How does a binder hold a surface where oily side chains lie among polar and charged ones? Covering the first kind sheds water profitably, while burying the second costs energy unless they find a partner. That is the problem posed by this largely helical site on YxiS from Jeotgalibacillus.

The target sequence is: MNQKEIEAYIIQKYQEDEQLMVRIFVEWCHENNLDPEKLYQEAYPAQPPNTLLKQLNAEREPFDMTVDAGTLINVLQIFGNDDLAHIVSVYANK

The starting binder, a nanobody, is: QVQLQESGGGLVQAGGSLRLSCAASGSLFKLFSYGWYRQAPGKEREFVAGISSNGGTNYADSVKGRFTISRDNAKNTVYLQMNSLKPEDTAVYYCAVVFVSRSVRLGRLVEPATYWGQGTQVTVSS

This is the structural model for those sequences.
Amino acid sequence: MNQKEIEAYIIQKYQEDEQLMVRIFVEWCHENNLDPEKLYQEAYPAQPPNTLLKQLNAEREPFDMTVDAGTLINVLQIFGNDDLAHIVSVYANK
Amino acid sequence: QVQLQESGGGLVQAGGSLRLSCAASGSLFKLFSYGWYRQAPGKEREFVAGISSNGGTNYADSVKGRFTISRDNAKNTVYLQMNSLKPEDTAVYYCAVVFVSRSVRLGRLVEPATYWGQGTQVTVSS
């Protein structure tokens, strides 16, 4: 692959991985009877509603597996969502 | 937390075969992409093979036709079948969960950021 093709692949992979992170978060919330948009607002009260989160919450397709909180926290931290990861940890310990 | 454990390395003669295994923890194994990387002494770690959650594969040019990556979602395991081994394949081989995320240190998108295993040594003698 040339450099432009590599860059395009990386950008597309980032977008796919960001969507995966959000889907894992949404699924965990639903499994725990939590509203993902409310938890997002709790973590980021100064930010506007997250449009990707709103879209993927509305278009949710349930996983055929249970989402463990530890893995979700790791994935959120990989994308720099430390405040949301903290909120997840608080609710996971109830 | 995602944890990875590589196994299957060893000493083999040129032309021989080895199969590496990577056991992954957690219930989300089937959602993730995985890769094999290798690092020879004095060299940078380099990509060897990758497998996506839907089973799509890709390979470094140096291993195409000789190595095969696969996954078994029931066993939470990723494999690297290495055939026709050459002395230049000698390296420590690492399994990784592959995400592309932003690095605040670099201010741009970087290749991940991954949970790496401790690696398994592959030595190919002539």

Residues are numbered sequentially along each chain, without an antibody scheme. None of these binders has been made or tested; all structures and outcomes are computed. Every substitution is in the binder, and each mutant is compared with the working design, the best so far.

## Position 102

How does arginine 102 to proline, in CDR3, fare against the starting design? It is predicted to fare worse and is set aside. Arginine only grazes the target's Tyr14, and proline rests against it, but the binder's Ser101 loses its packing against the target's Ile78. Proline restricts the backbone, so in this setting it may shift its neighbour.

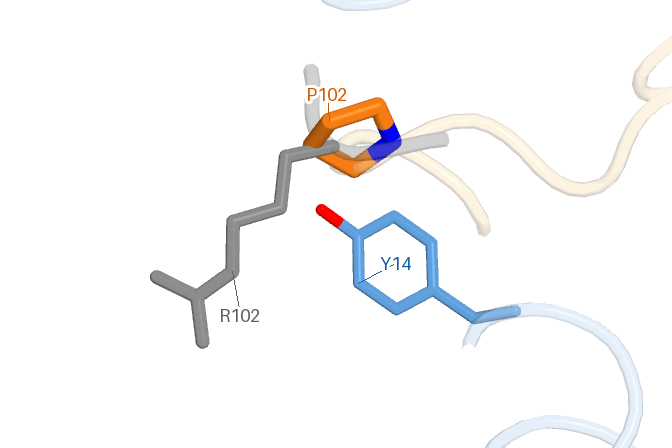
Arginine 102 to proline beside Tyr14, with the old side chain gray, the new one orange and target residues blue. The close-ups each come from a single predicted structure, whose polar contacts are dashed; only those that persist from model to model count as bonds in the text.

## Positions 28, 30 and 98

Do leucine 28 to tyrosine and lysine 30 to leucine in CDR1, with valine 98 to tyrosine in CDR3, favour binding? They are predicted to disfavour it strongly, leaving no reliable pose. In the working design, Leu28 nestles among the target's Ile24, Met65, Val67 and Thr71, Lys30 forms a salt bridge with its Asp64, and the Val98 backbone hydrogen-bonds to its Lys13. Crowding or the lost charge could be responsible; we cannot separate them.

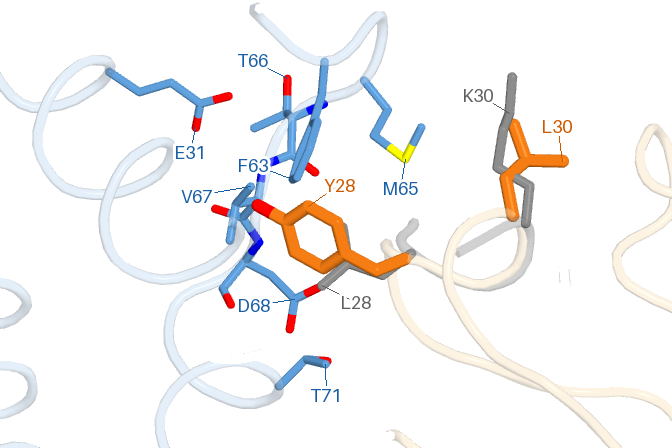
Leucine 28 to tyrosine and lysine 30 to leucine, overlaid on the earlier pose near the target's Met65, Val67 and Thr71.

## Position 113

Would alanine 113 to histidine, in CDR3, tighten or loosen the grip? Loosen it greatly, the prediction says. Alanine merely brushes the target's Ile78, and the mutant has no dependable placement. So slight a contact does not explain the loss, though the ring may simply lack room.

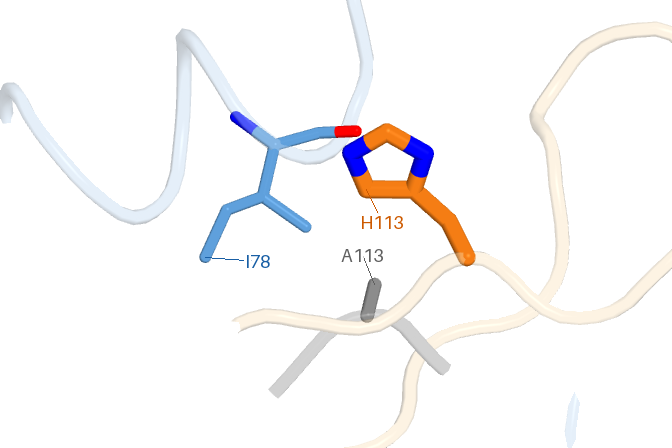
Alanine 113 to histidine, with the target's Ile78.

## Position 28

How does leucine 28 to arginine fare on its own? Far worse, by prediction, with no trustworthy pose. Leucine lies in the largely nonpolar hollow around the target's Ile24, Met65 and Val67. Arginine brings a long, charged side chain, which would probably give up its water there for little return.

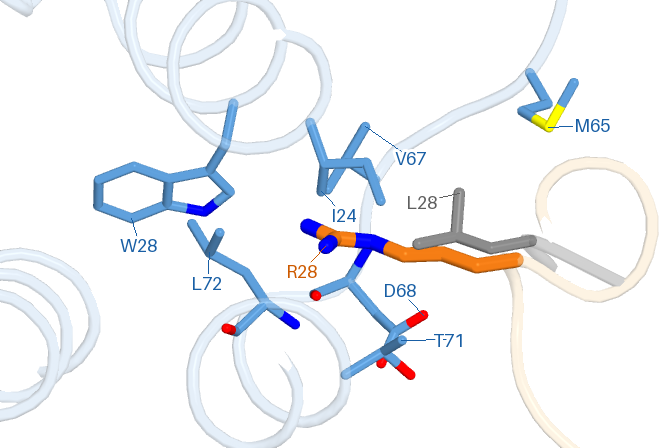
Leucine 28 to arginine, overlaid on the earlier pose near the target's Ile24, Met65, Val67 and Thr71.

## Positions 27, 99 and 109

Is binding favoured by serine 27 to phenylalanine in CDR1, with phenylalanine 99 to valine and leucine 109 to isoleucine in CDR3? It is predicted to be heavily disfavoured, and the pose becomes uncertain. Ser27 hydrogen-bonds to the target's Asp68 and Thr66 backbone, Phe99 spans its Asp17, Val75, Ile78 and Phe79, and Leu109 skims its Ile10. Losing a hydroxyl or shrinking a ring could each be costly.

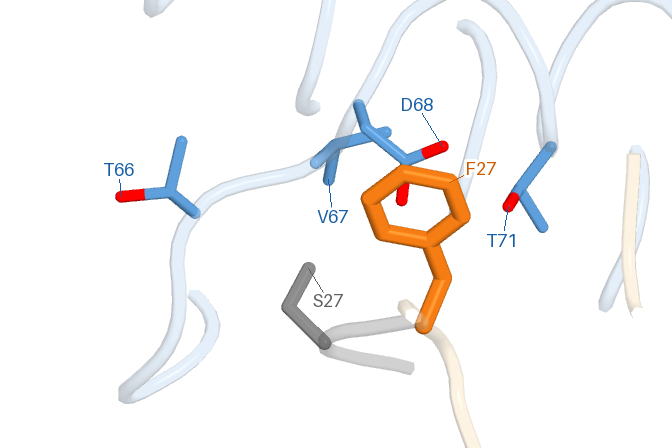
Serine 27 to phenylalanine, overlaid on the earlier pose near the target's Thr66 and Asp68.

## Position 99

Would phenylalanine 99 to tyrosine tighten or loosen the hold? It is expected to loosen it sharply, with no convincing pose left. Only a hydroxyl is added, so the phenylalanine's fit against the target's Val75, Ile78 and Phe79 seems to leave it no room or no suitable partner, even with the target's Asp17 nearby.

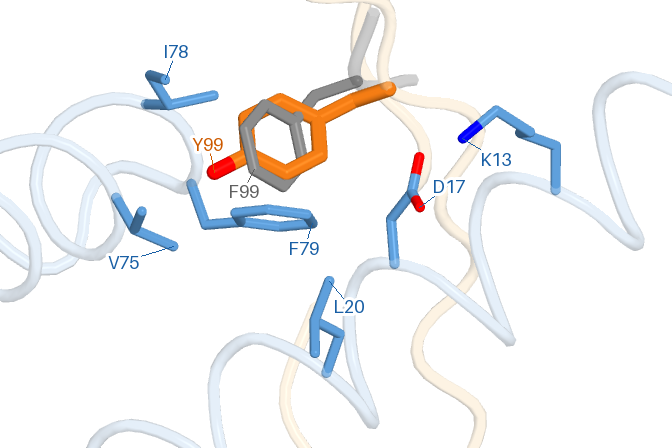
Phenylalanine 99 to tyrosine, overlaid on the earlier pose near the target's Asp17, Val75, Ile78 and Phe79.

## Position 112

How does proline 112 to histidine, in CDR3, fare? It is predicted to fare far better and becomes the working design. Proline makes no lasting contact, whereas histidine leans on the target's Ile78. The binder's Val100 also reaches the target's Ile10, although Ser27 gives up its bond to the target's Asp68. The gain plausibly comes from covering more nonpolar surface, from freeing the backbone, or both.

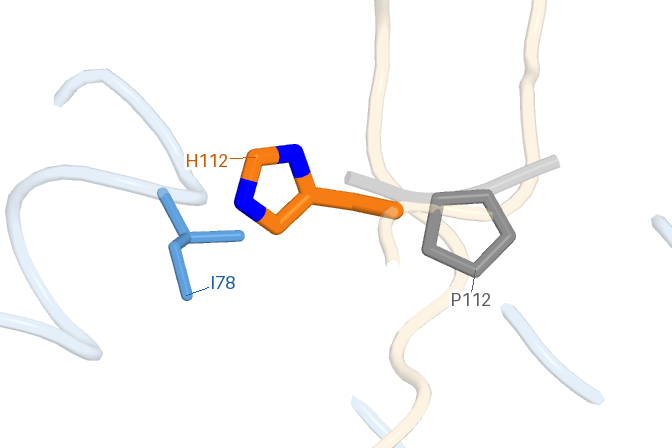
Proline 112 to histidine, with the target's Ile78.

## Positions 28 and 99

Do leucine 28 to asparagine and phenylalanine 99 to methionine favour binding? The prediction is that they disfavour it, so neither is kept. Asparagine hydrogen-bonds to the target's Asp64 and still meets Met65, but leaves its Ile24, Val67 and Thr71. Methionine keeps phenylalanine's contacts except the target's Ile78. The new bond apparently cannot repay the combined loss of packing.

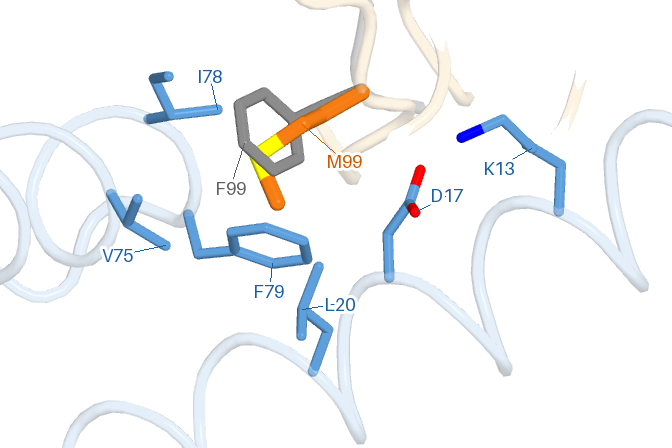
Phenylalanine 99 to methionine, with the target's Asp17, Val75, Ile78 and Phe79.

## Position 31

Would leucine 31 to valine, in CDR1, tighten or loosen the grip? Neither, by prediction, so leucine stays. Both side chains touch the target's Leu20 and Phe63, suggesting that the shorter hydrocarbon covers this patch adequately.

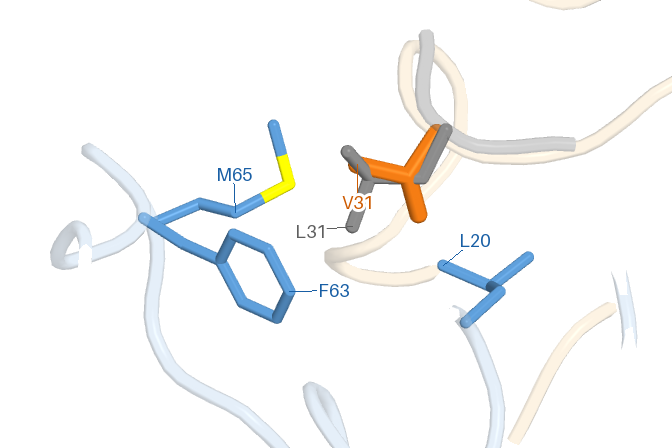
Leucine 31 to valine, with the target's Leu20, Phe63 and Met65.

## Positions 31 and 115

How does leucine 31 to valine fare alongside tyrosine 115 to phenylalanine, in CDR3? Better, in the prediction, and both enter the working design. Val31 keeps the target's Leu20 and trades Phe63 for Met65. Phe115 loses tyrosine's hydrogen bond to the target's Asn74 but still lies against that residue, and now against Thr71 and Val75 too. The binder's Gln1 and Val2 settle onto the target's Gly70 and Thr71, while Lys30 loses its salt bridge.

Since valine alone changes little, phenylalanine is the likelier cause, perhaps seating more snugly without the hydroxyl.

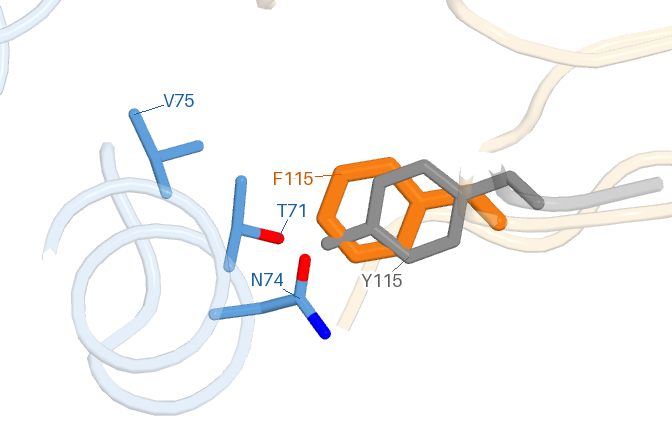
Tyrosine 115 to phenylalanine, with the target's Thr71, Asn74 and Val75.

## Positions 27, 101 and 114

Does serine 27 to tyrosine, with serine 101 to arginine and threonine 114 to valine in CDR3, favour binding? The trio is predicted to disfavour it greatly. Tyr27 exchanges the target's Met65 and a bond to its Thr66 backbone for contact with Val67 and Asp68. Arg101 only skims the target's Tyr14 and Ile78, where serine sits snugly against Ile78 and Phe79. Val114 keeps the target's Ile78 but cannot hydrogen-bond to Asn74.

The binder's Phe99 also slips off the target's Ile78, and Gln1 off its Gly70. The blame may well be shared.

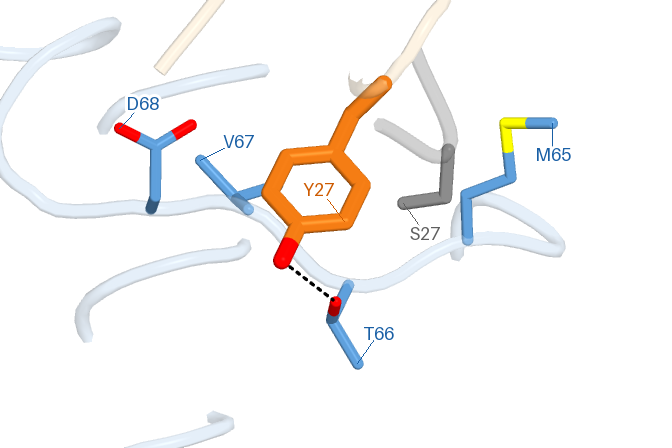
Serine 27 to tyrosine, with the target's Met65, Thr66, Val67 and Asp68.

## Positions 30, 32 and 99

Would lysine 30 to arginine and phenylalanine 32 to histidine in CDR1, with phenylalanine 99 to tyrosine, tighten the hold? They are predicted to loosen it severely, and no credible pose emerges. Lys30 lies along the target's Met65, and Phe32 covers its Leu20, Ile24 and Thr71, which may suit a polar ring poorly. But Tyr99 is already very costly alone, so we learn little about the other two.

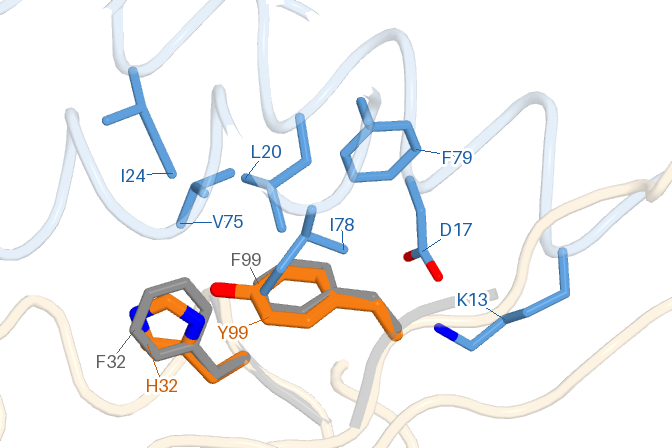
Phenylalanine 99 to tyrosine and phenylalanine 32 to histidine, overlaid on the earlier pose near the target's Leu20, Ile24, Val75 and Phe79.

## Positions 33 and 101

How does serine 33 to alanine, in CDR1, fare with serine 101 to tyrosine? Far worse, the computation suggests. Alanine cannot keep serine's hydrogen bond to the target's Lys13. Tyrosine meets the same target residues as serine, Ile78 and Phe79, despite its bulk. The binder's Thr114 loses its bond to the target's Asn74, while Gln1 gains one and CDR1 adds some packing. The lost bonds or crowding could be responsible.

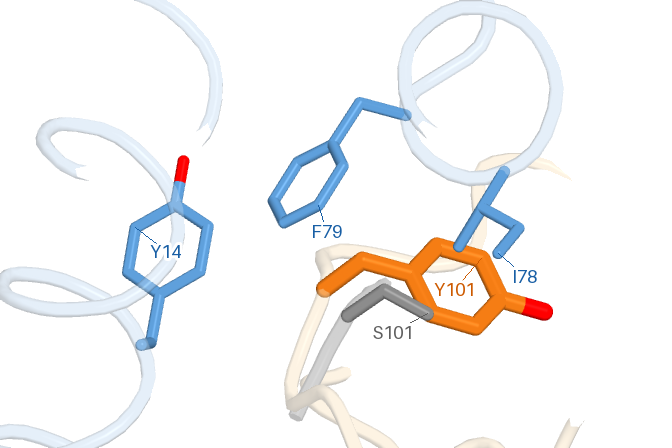
Serine 101 to tyrosine, with the target's Tyr14, Ile78 and Phe79.

## Position 101

Does serine 101 to alanine favour binding or disfavour it? Neither, as modelled, and serine stays. Alanine sits against the target's Ile78 and Phe79 just as serine does, so the hydroxyl appears dispensable.

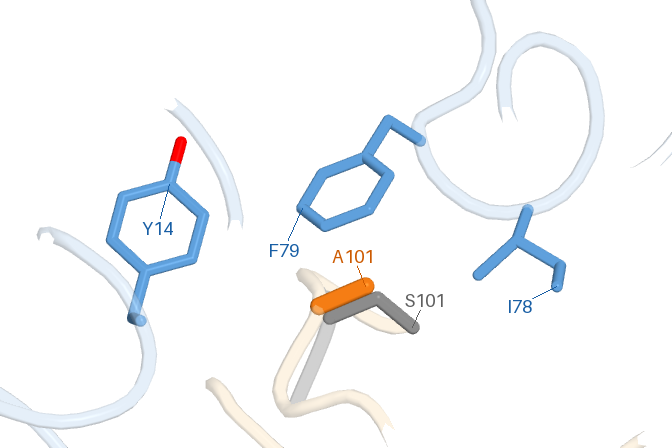
Serine 101 to alanine, with the target's Tyr14, Ile78 and Phe79.

## Position 102 again

Would arginine 102 to proline tighten or loosen the present design's grip? The prediction is neither, so it is not kept. Proline again turns a glancing touch on the target's Tyr14 into packing, and this time the binder's Ser101 keeps its contacts. Its effect seems to depend on the surrounding residues.

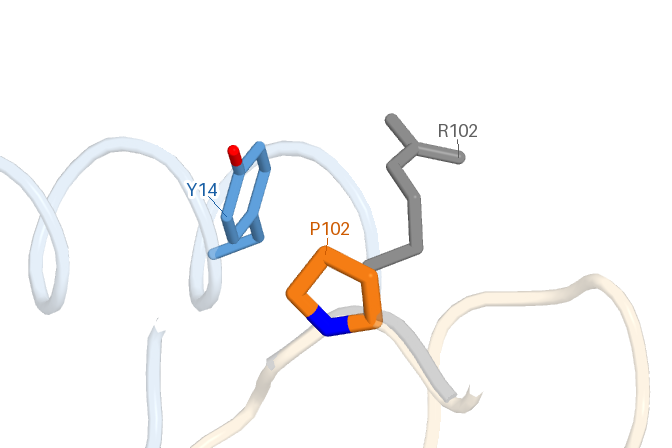
Arginine 102 to proline, with the target's Tyr14.

## Positions 101, 102 and 112

How do serine 101 to alanine, arginine 102 to proline and histidine 112 to valine fare together? They are predicted to fare better, and all join the working design. Ala101 keeps the target's Ile78 and Phe79, Pro102 rests on its Tyr14, and Val112 replaces histidine against its Ile78. The first two change little singly, which points to valine as a better nonpolar match for isoleucine, but valine is never tried alone and the three may cooperate.

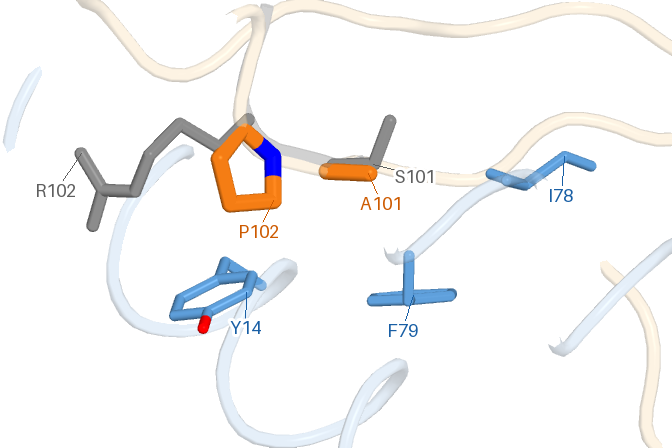
Serine 101 to alanine and arginine 102 to proline, with the target's Tyr14, Ile78 and Phe79.

## Positions 56 and 114

Does glycine 56 to isoleucine, in CDR2, with threonine 114 to serine, favour binding? Predicted binding is about the same, and neither is adopted. Position 56 makes no lasting contact either way. Serine loses threonine's bond to the target's Asn74 and most of its contact with Ile78. New hydrogen bonds, from the binder's Gln1 to the target's Asn74 and from the Val98 backbone to the target's Lys13, may compensate.

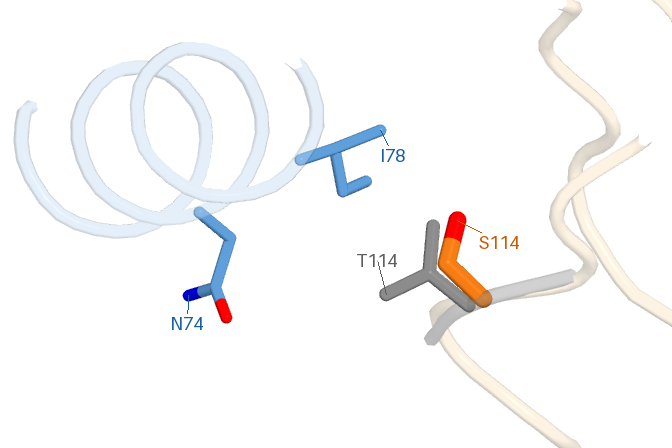
Threonine 114 to serine, with the target's Asn74 and Ile78.

## What the target wants

The best design overall carries Val31, Ala101, Pro102, Val112 and Phe115. It is predicted to bind far better than the start, with a confidently modelled interface.

Its sequence is: QVQLQESGGGLVQAGGSLRLSCAASGSLFKVFSYGWYRQAPGKEREFVAGISSNGGTNYADSVKGRFTISRDNAKNTVYLQMNSLKPEDTAVYYCAVVFVAPSVRLGRLVEVATFWGQGTQVTVSS

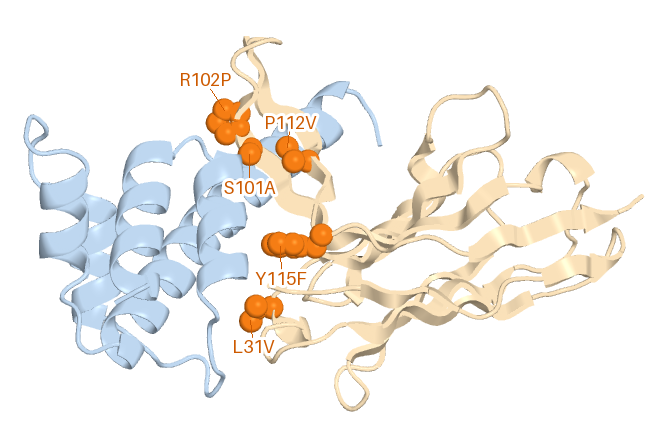
The final complex, with the target pale blue, the binder pale orange and side chains that differ from the start as orange spheres.

So what do the predictions favour? Chiefly, closely fitted nonpolar side chains. In CDR3, they favour phenylalanine at 99 against the target's Val75, Ile78 and Phe79, a small residue at 101, a side chain at 112 that reaches its Ile78, and phenylalanine at 115 over its Thr71, Asn74 and Val75. The binder's Val100, Pro102 and Leu109 cover the target's Tyr14. In CDR1, Leu28, Phe32 and either valine or leucine at 31 cover the patch formed by the target's Leu20, Ile24, Met65 and Val67.

The binder's Ser27, Ser33 and Thr114 supply hydrogen bonds, though none is shown to be essential, and the Lys30 salt bridge appears expendable. The predictions argue most clearly against arginine at 28, tyrosine at 99 and histidine at 113. Bulky residues at 27 and 101 also look unwise, though that evidence comes only from combined substitutions.